The target is the toxin CcdB from Alphaproteobacteria.

Target sequence: MARFDVYRDPRGSENLLLDVQADLLDQFDTRVAVPLLPHQPATAPVKRLNPVFIIDERRYVMHTQLMLAVPAGVLKVRVANLALHRDEITAALDLLFQGF

Starting binder sequence: GSDDEEEIADAILDILEAMAEGMQAFINELYAQGVTDDEEIVRAIRAVMKEIMELRFAVLKAAKNGDKEALKEAKEEYKKFMEDMKKAAQQ

Computed backbone of the complex, before any changes:
């Protein structure tokens, strides 16, 4: 598994999980994952904190503030990789942790 | 076995779902109270994140120990905390 890989929710929901853990910390037990939730038109994503990506022709919002360390076994079915969006992802992470 | 691993994964995903619902309700309440500046919203979110740090650590520990009951308790604790934060935002 690699940083910015996107995984399907193993319970079959429409949600996805984005792996944001640095590759040099690829130990056996856990990964830091961020939910990617389908964009609902009635809600406005918080600028810079919650970027929107298109995966398989659907819009997903990265809910950076919902990151959680999950057991690696949760991350089984990879469906995409968002490395092309690394700048936007890391800016969201910086905003959460550094405030700017 | 493998059934235990699936139950732990399910419990973790239940917590993520509860976190998503609670955080969105909190953000929606900030908007309803007139907080629309993204920097203010981020500061409020960062404050919530700091207050749940011990809960997030407890979740990781429970997952490593296979403690399904501790995961269920953590989910309920998160829901109660986020409801309290929503009420505080209404003031």
């Amino acid at each position: 598994m690699a940083r910015f890989d996107v995984y399907r929710d193993p319970r079959g929901s429409e949600n996805l999980l984005l792996d944001v853990q640095a590759d040099l910390l690829d130990q056996f037990d856990t990964r830091v994952a961020v939910p990617l939730l389908p964009h609902q038109p009635a809600t406005a994503p918080v600028k810079r904190l919650n970027p929107v990506f298109i995966i398989d022709e659907r819009r997903y919002v990265m809910h950076t503030q919902l990151m959680l360390a999950v057991p690696a076994g949760v991350l089984k079915v990879r469906v995409a990789n968002l490395a092309l969006h690394r700048d936007e992802i890391t800016a969201a992470l910086d905003l959460l942790f550094q405030g700017f | 076995g493998s059934d235990d691993e699936e139950e732990i994964a399910d419990a973790i995903l239940d917590i993520l779902e509860a976190m998503a619902e609670g955080m969105q309700a909190f953000i929606n309440e900030l908007y309803a109270q007139g907080v629309t500046d993204d920097e203010e919203i981020v500061r409020a979110i960062r404050a919530v994140m700091k207050e749940i740090m011990e809960l997030r650590f407890a979740v990781l520990k429970a997952a490593k120990n296979g403690d399904k009951e501790a995961l269920k308790e953590a989910k309920e604790e998160y829901k109660k905390f986020m409801e309290d934060m929503k009420k505080a935002a209404q003031q």

Every structure and outcome here is a computer prediction, not a laboratory measurement.

## Round 1: L16A

The binder's L16, in its first helix, rests against the target's L68. What happens when L16A trims it to a methyl group?

The change is predicted to be very harmful compared with the starting design. A16 still reaches the target's L68, and several contacts shift along the binder's second helix. Alanine probably leaves empty some of the nonpolar space that leucine fills.

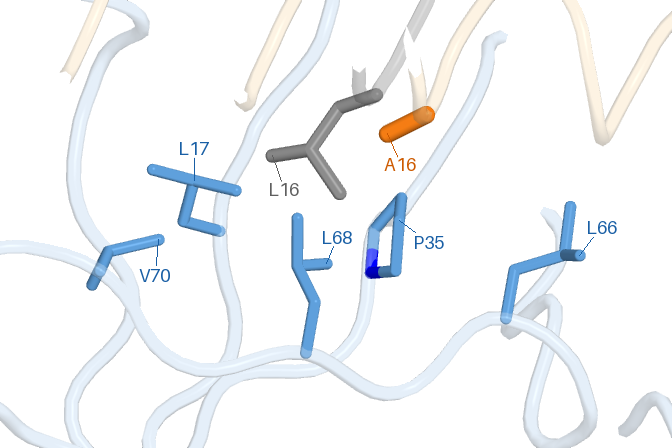
L16A near the target's L17, P35 and L68, with the old side chain gray, the new one orange and target residues blue. Throughout, dashed lines are the polar contacts of just the one model drawn; a bond that most other predictions lack is treated as absent in the text.

## Round 2: L16F

How does L16F, which puts an aromatic ring in place of the same leucine beside the target's L68, fare?

It too is predicted to be very harmful. F16 touches the target's L17 and P35 as well as L68, but the binder's I12 loses contact with the target's V70. With both a smaller and a larger residue doing poorly, the site seems to favor leucine's size and shape.

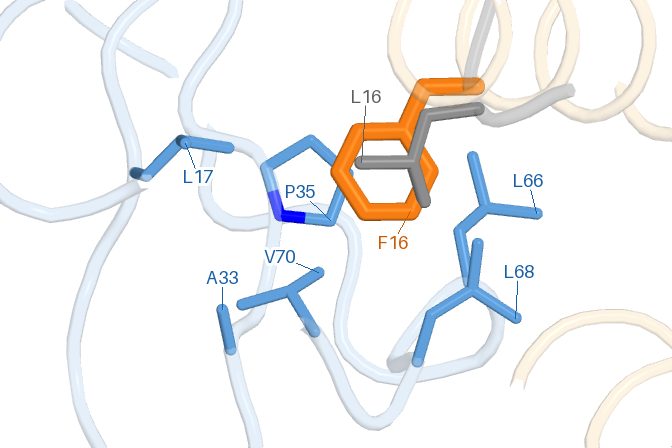
L16F among the target's L17, P35, L68 and V70.

## Round 3: R46E

In the binder's second helix, R46 hydrogen-bonds to the target's backbone at L96 and F97 and lies against L96 and G99. What does reversing its charge with R46E do?

The reversal is predicted to be strongly harmful. E46 touches the target's F100 but makes none of those bonds, and the binder's V42 parts from the target's L95. A likely reason is that arginine can donate hydrogen bonds to backbone carbonyls, which a charged glutamate cannot.

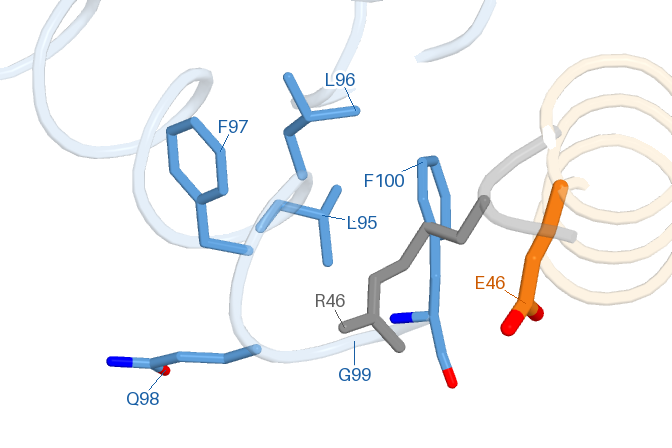
R46E beside the target's residues L95 to F100.

## Round 4: R56K

The binder's R56, also in the second helix, hydrogen-bonds to the backbone of the target's M67. What follows from R56K, which keeps the positive charge?

This change is predicted to be helpful, and it enters the running best. K56 bonds to the target's backbone at both Q65 and M67 and leans on L68. Elsewhere, the binder's L60 meets the target's A69, and the binder's M49 trades the target's Q65 for L96 and F97. Lysine's compact tip may fit this stretch of backbone better than arginine's broad, flat one.

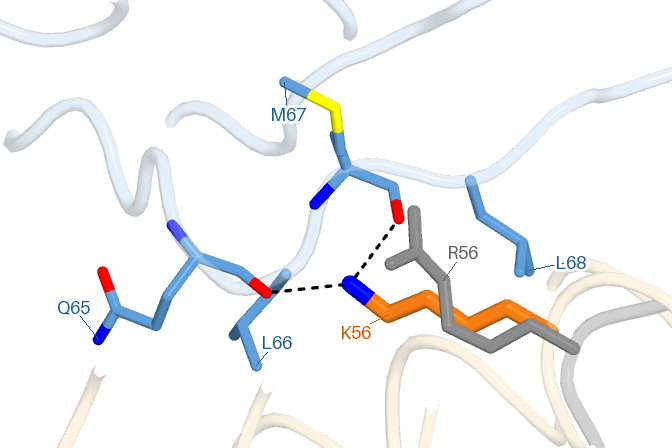
R56K alongside the target's Q65, L66, M67 and L68.

## Round 5: D14Y and R46K

D14, in the binder's first helix, forms a salt bridge with the target's R11, while the binder's R46 now bonds to the target's backbone from L95 to F97. What if D14Y and R46K are made together?

The pair is predicted to be very harmful. Y14 finds no stable partner on the target, and K46 bonds only to the backbone of the target's Q98. Losing the salt bridge, arginine's spread of hydrogen bonds, or both could account for the result.

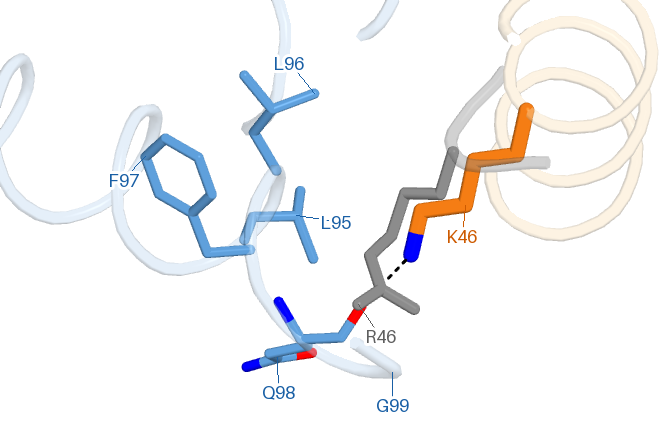
R46K next to the target's residues L95 to G99.

## Round 6: I12V

In the running best, I12 of the first helix sits against the target's V70. Does removing one carbon with I12V matter?

It does: the change is predicted to be helpful and is carried forward. V12 touches the target's V70 and P71, the binder's L13 reaches the target's V74, and the binder's D38 gains contact with the target's V46 and a hydrogen bond to the backbone of K47. The smaller side chain may let the helix settle more comfortably against the target's strand.

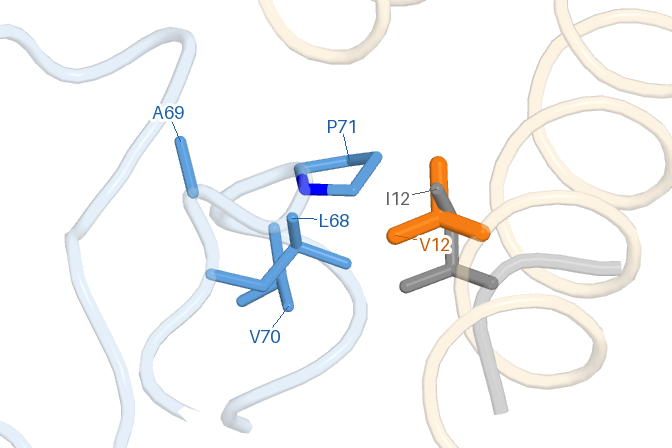
I12V facing the target's V70 and P71.

## Round 7: D14G

What happens when D14G removes the binder side chain that forms a salt bridge with the target's R11?

Its removal is predicted to be highly harmful. G14 only grazes R11, and the binder's D38 loses its contact with the target's V46 and its bond to K47. The charge pair probably matters, though glycine may also destabilize the helix.

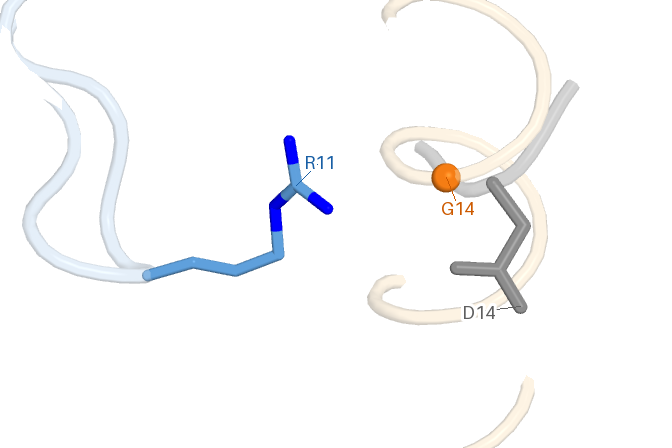
D14G opposite the target's R11.

## Round 8: M23R and Q24W

On the binder's first helix, M23 lies against the target's Q65 and L66, and its neighbor Q24 just brushes the target's H63. How do M23R and Q24W fare together?

They are predicted to be very harmful. The binder can no longer be placed reliably on the target, so there are no new contacts to interpret. A charge at a nonpolar contact or the bulk of tryptophan could be responsible.

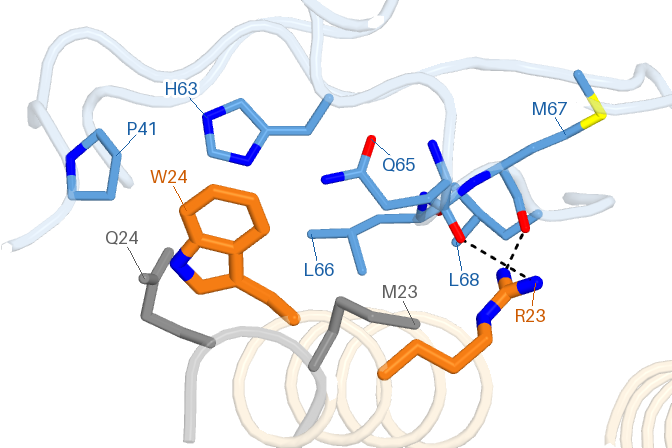
M23R and Q24W near the target's H63, Q65 and L66.

## Round 9: M23E and M49K

The binder's M23 touches the target's Q65 and L66, while M49, on the binder's second helix, touches the target's Q65 and L96. What comes of charging both with M23E and M49K?

This combination is also predicted to be very harmful, and again the binder's position is uncertain. Burying charges where methionines sit is probably costly, although neither change can be blamed alone.

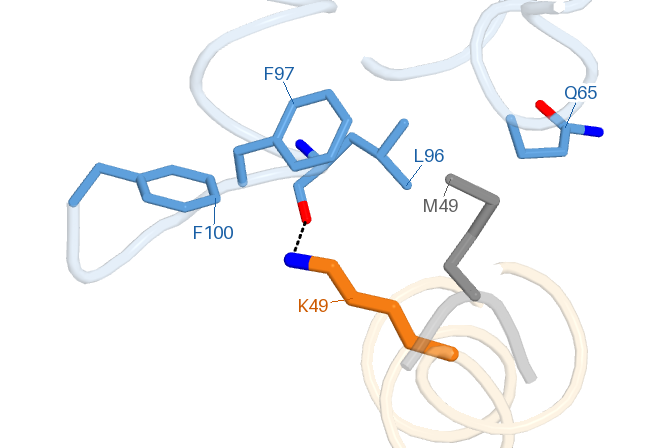
M49K beside the target's Q65, L96, F97 and F100.

## Round 10: K50E

K50, in the binder's second helix, leans on F100, the target's last residue. What is the effect of K50E?

The swap is predicted to be strongly harmful. E50 makes no lasting contact with the target, and the binder's D38 loses its contact with the target's V46 and its bond to K47. Lysine's long chain may suit the aromatic ring, and a negative charge may be unwelcome near the target's terminal carboxylate.

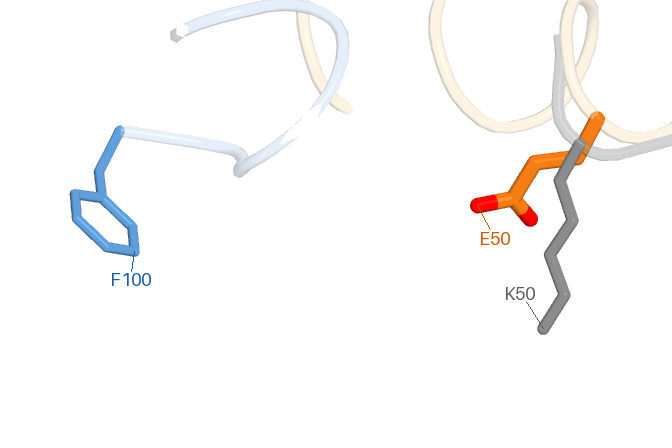
K50E next to the target's F100.

## Round 11: M49T

What if M49T puts a short, uncharged polar residue where the binder's methionine meets the target's Q65 and L96?

The change is predicted to be harmless but brings no clear gain, so the running best keeps M49. T49 holds on to the target's L96 and lets go of Q65, while the binder's D10 forms a salt bridge with the target's R11. Methionine's full reach appears to be dispensable here.

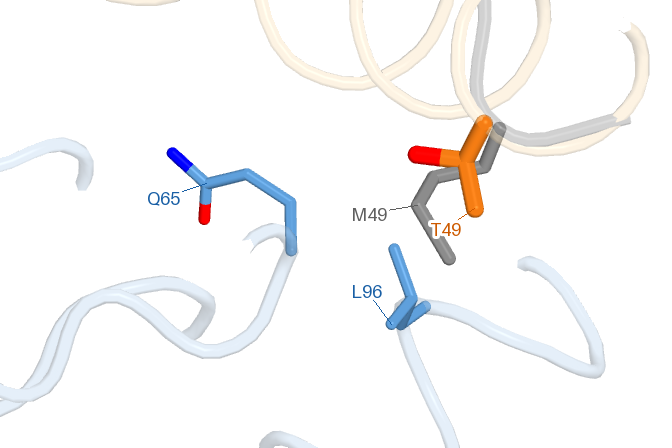
M49T with the target's Q65 and L96.

## Round 12: R46Y

In the running best, R46 bonds to the target's backbone at L95 and Q98 and rests on L96 and Q98. How does an aromatic replacement, R46Y, compare?

Tyrosine is predicted to be very harmful. Y46 scarcely reaches the target's L96, the backbone bonds disappear, and the binder's V42 comes away from the target's L95. Taken with the glutamate and lysine variants, this suggests that the site favors arginine's long reach and its ability to donate several hydrogen bonds across a broad tip.

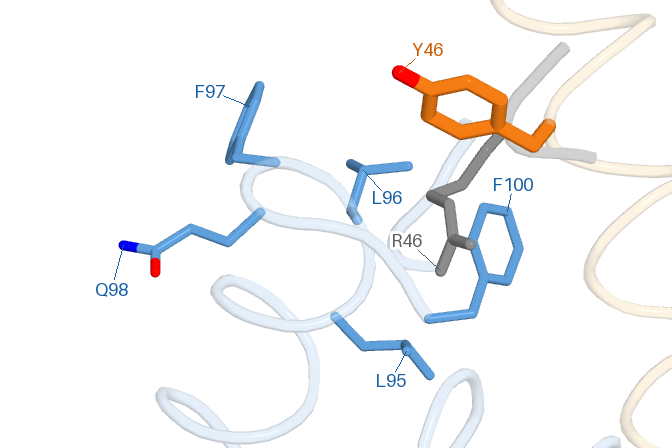
R46Y near the target's L95, L96, F97 and Q98.

## Round 13: I45V

I45, in the binder's second helix, sits against the target's L49 and Q65. What does shortening it with I45V do?

This small change is predicted to be very harmful. V45 keeps the same partners, so its own contacts do not explain the result. The binder's M49 loses the target's Q65, and the binder's D38 loses the target's V46 and its bond to K47, which may reflect a shift in how the helix sits.

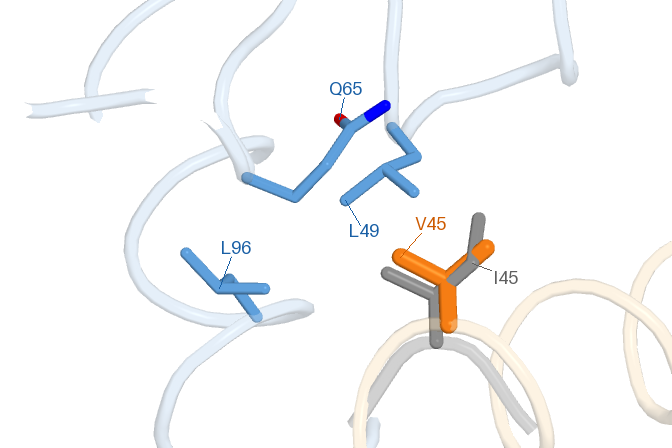
I45V among the target's L49, Q65 and L96.

## Round 14: A20E and Y31R

On the binder's first helix, A20 lies just within reach of the target's L66, and the binder's Y31 skims the target's A44 and V46. What results from A20E with Y31R?

Together they are predicted to be helpful, and both join the running best. E20 hydrogen-bonds to the target's N15 and lies against L37 and L66. R31 rests on the target's A44 and bonds to its backbone. Long side chains with polar tips seem to turn marginal positions into useful ones, though the share of each change is unknown.

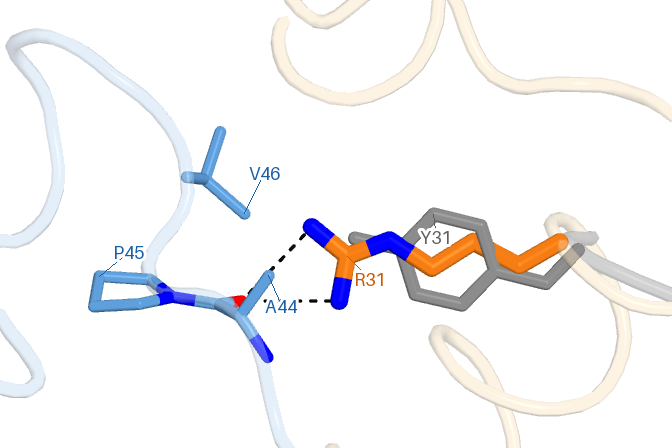
Y31R beside the target's A44, P45 and V46.

## Round 15: A9E

A9, early in the binder's first helix, makes only faint contact with the target's P71 and V74. What does lengthening it with A9E do?

The change is predicted to be harmless, with no clear benefit, and the running best keeps A9. E9 lies against the target's P71, G73 and V74 but forms no hydrogen bond or salt bridge with them. The added contact may merely offset the cost of drawing a charge partly out of water.

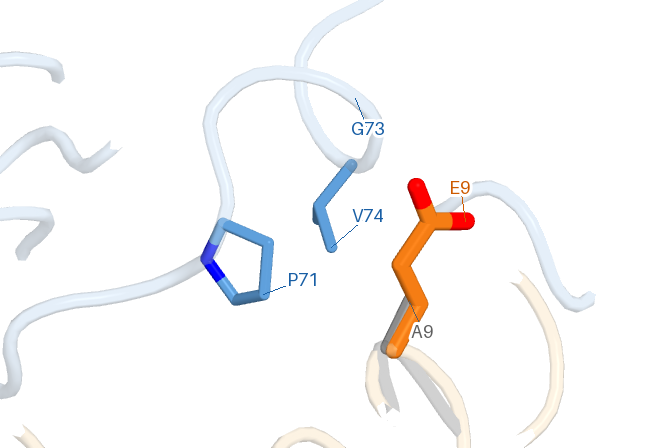
A9E facing the target's P71, G73 and V74.

## Round 16: M49T

The binder's M49 still touches the target's Q65 and L96. How does M49T fare now that the binder carries E20 and R31?

Once more it is predicted to be harmless, about level with the running best, and it is not kept. T49 retains only the target's L96, while the binder's M53 picks up the target's F97. This again suggests that position 49 need not reach Q65.

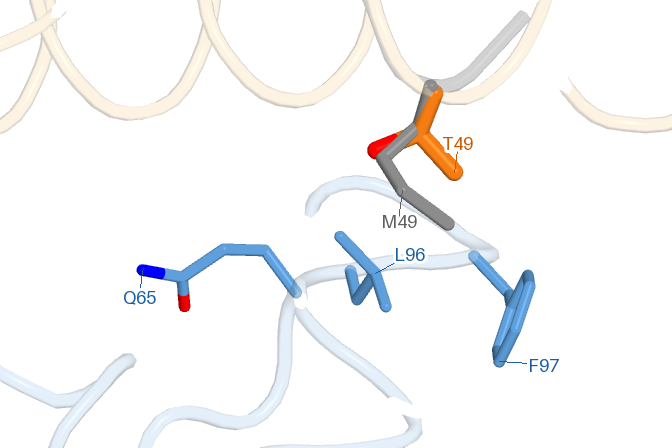
M49T near the target's Q65, L96 and F97.

## What the predictions favor

The best design overall carries I12V, A20E, Y31R and R56K. It is predicted to bind far better than the starting design, and its interface is modelled with confidence.

Final binder sequence: GSDDEEEIADAVLDILEAMEEGMQAFINELRAQGVTDDEEIVRAIRAVMKEIMELKFAVLKAAKNGDKEALKEAKEEYKKFMEDMKKAAQQ

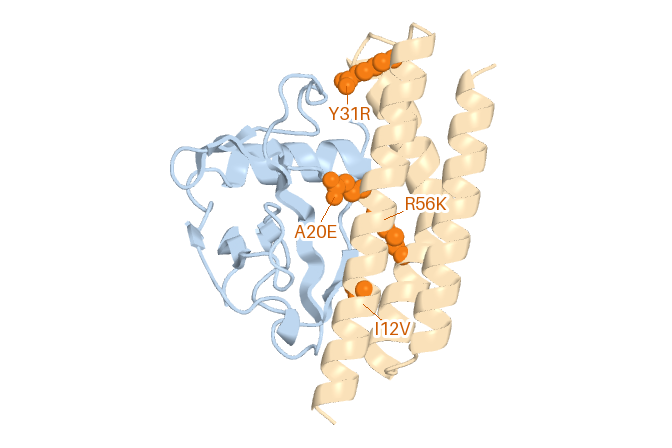
The final complex, with the target pale blue, the binder pale orange and the side chains that differ from the start as orange spheres.

The predictions favor closely sized nonpolar side chains. Along the target's stretch from Q65 to P71, that means valine at binder position 12, leucine at 16 and probably methionine at 23. Against the target's L49 and Q65, binder position 45 prefers isoleucine to valine. Binder position 49 is more tolerant, accepting methionine or threonine.

Around these, the predictions favor polar side chains with definite partners. The binder's R46 and K56 bond to the target's backbone near L96 and M67 respectively, and the binder's D14 pairs with the target's R11. The binder's E20 and R31, tested only together, reach the target's N15 and A44. Lysine is preferred to glutamate at binder position 50, beside the target's F100.

In the binder, the predictions argue against shrinking or enlarging L16, shortening I45, replacing R46, giving up the D14 salt bridge or reversing the charge of K50. Charges at positions 23 and 49 also look risky, although that evidence comes only from paired changes.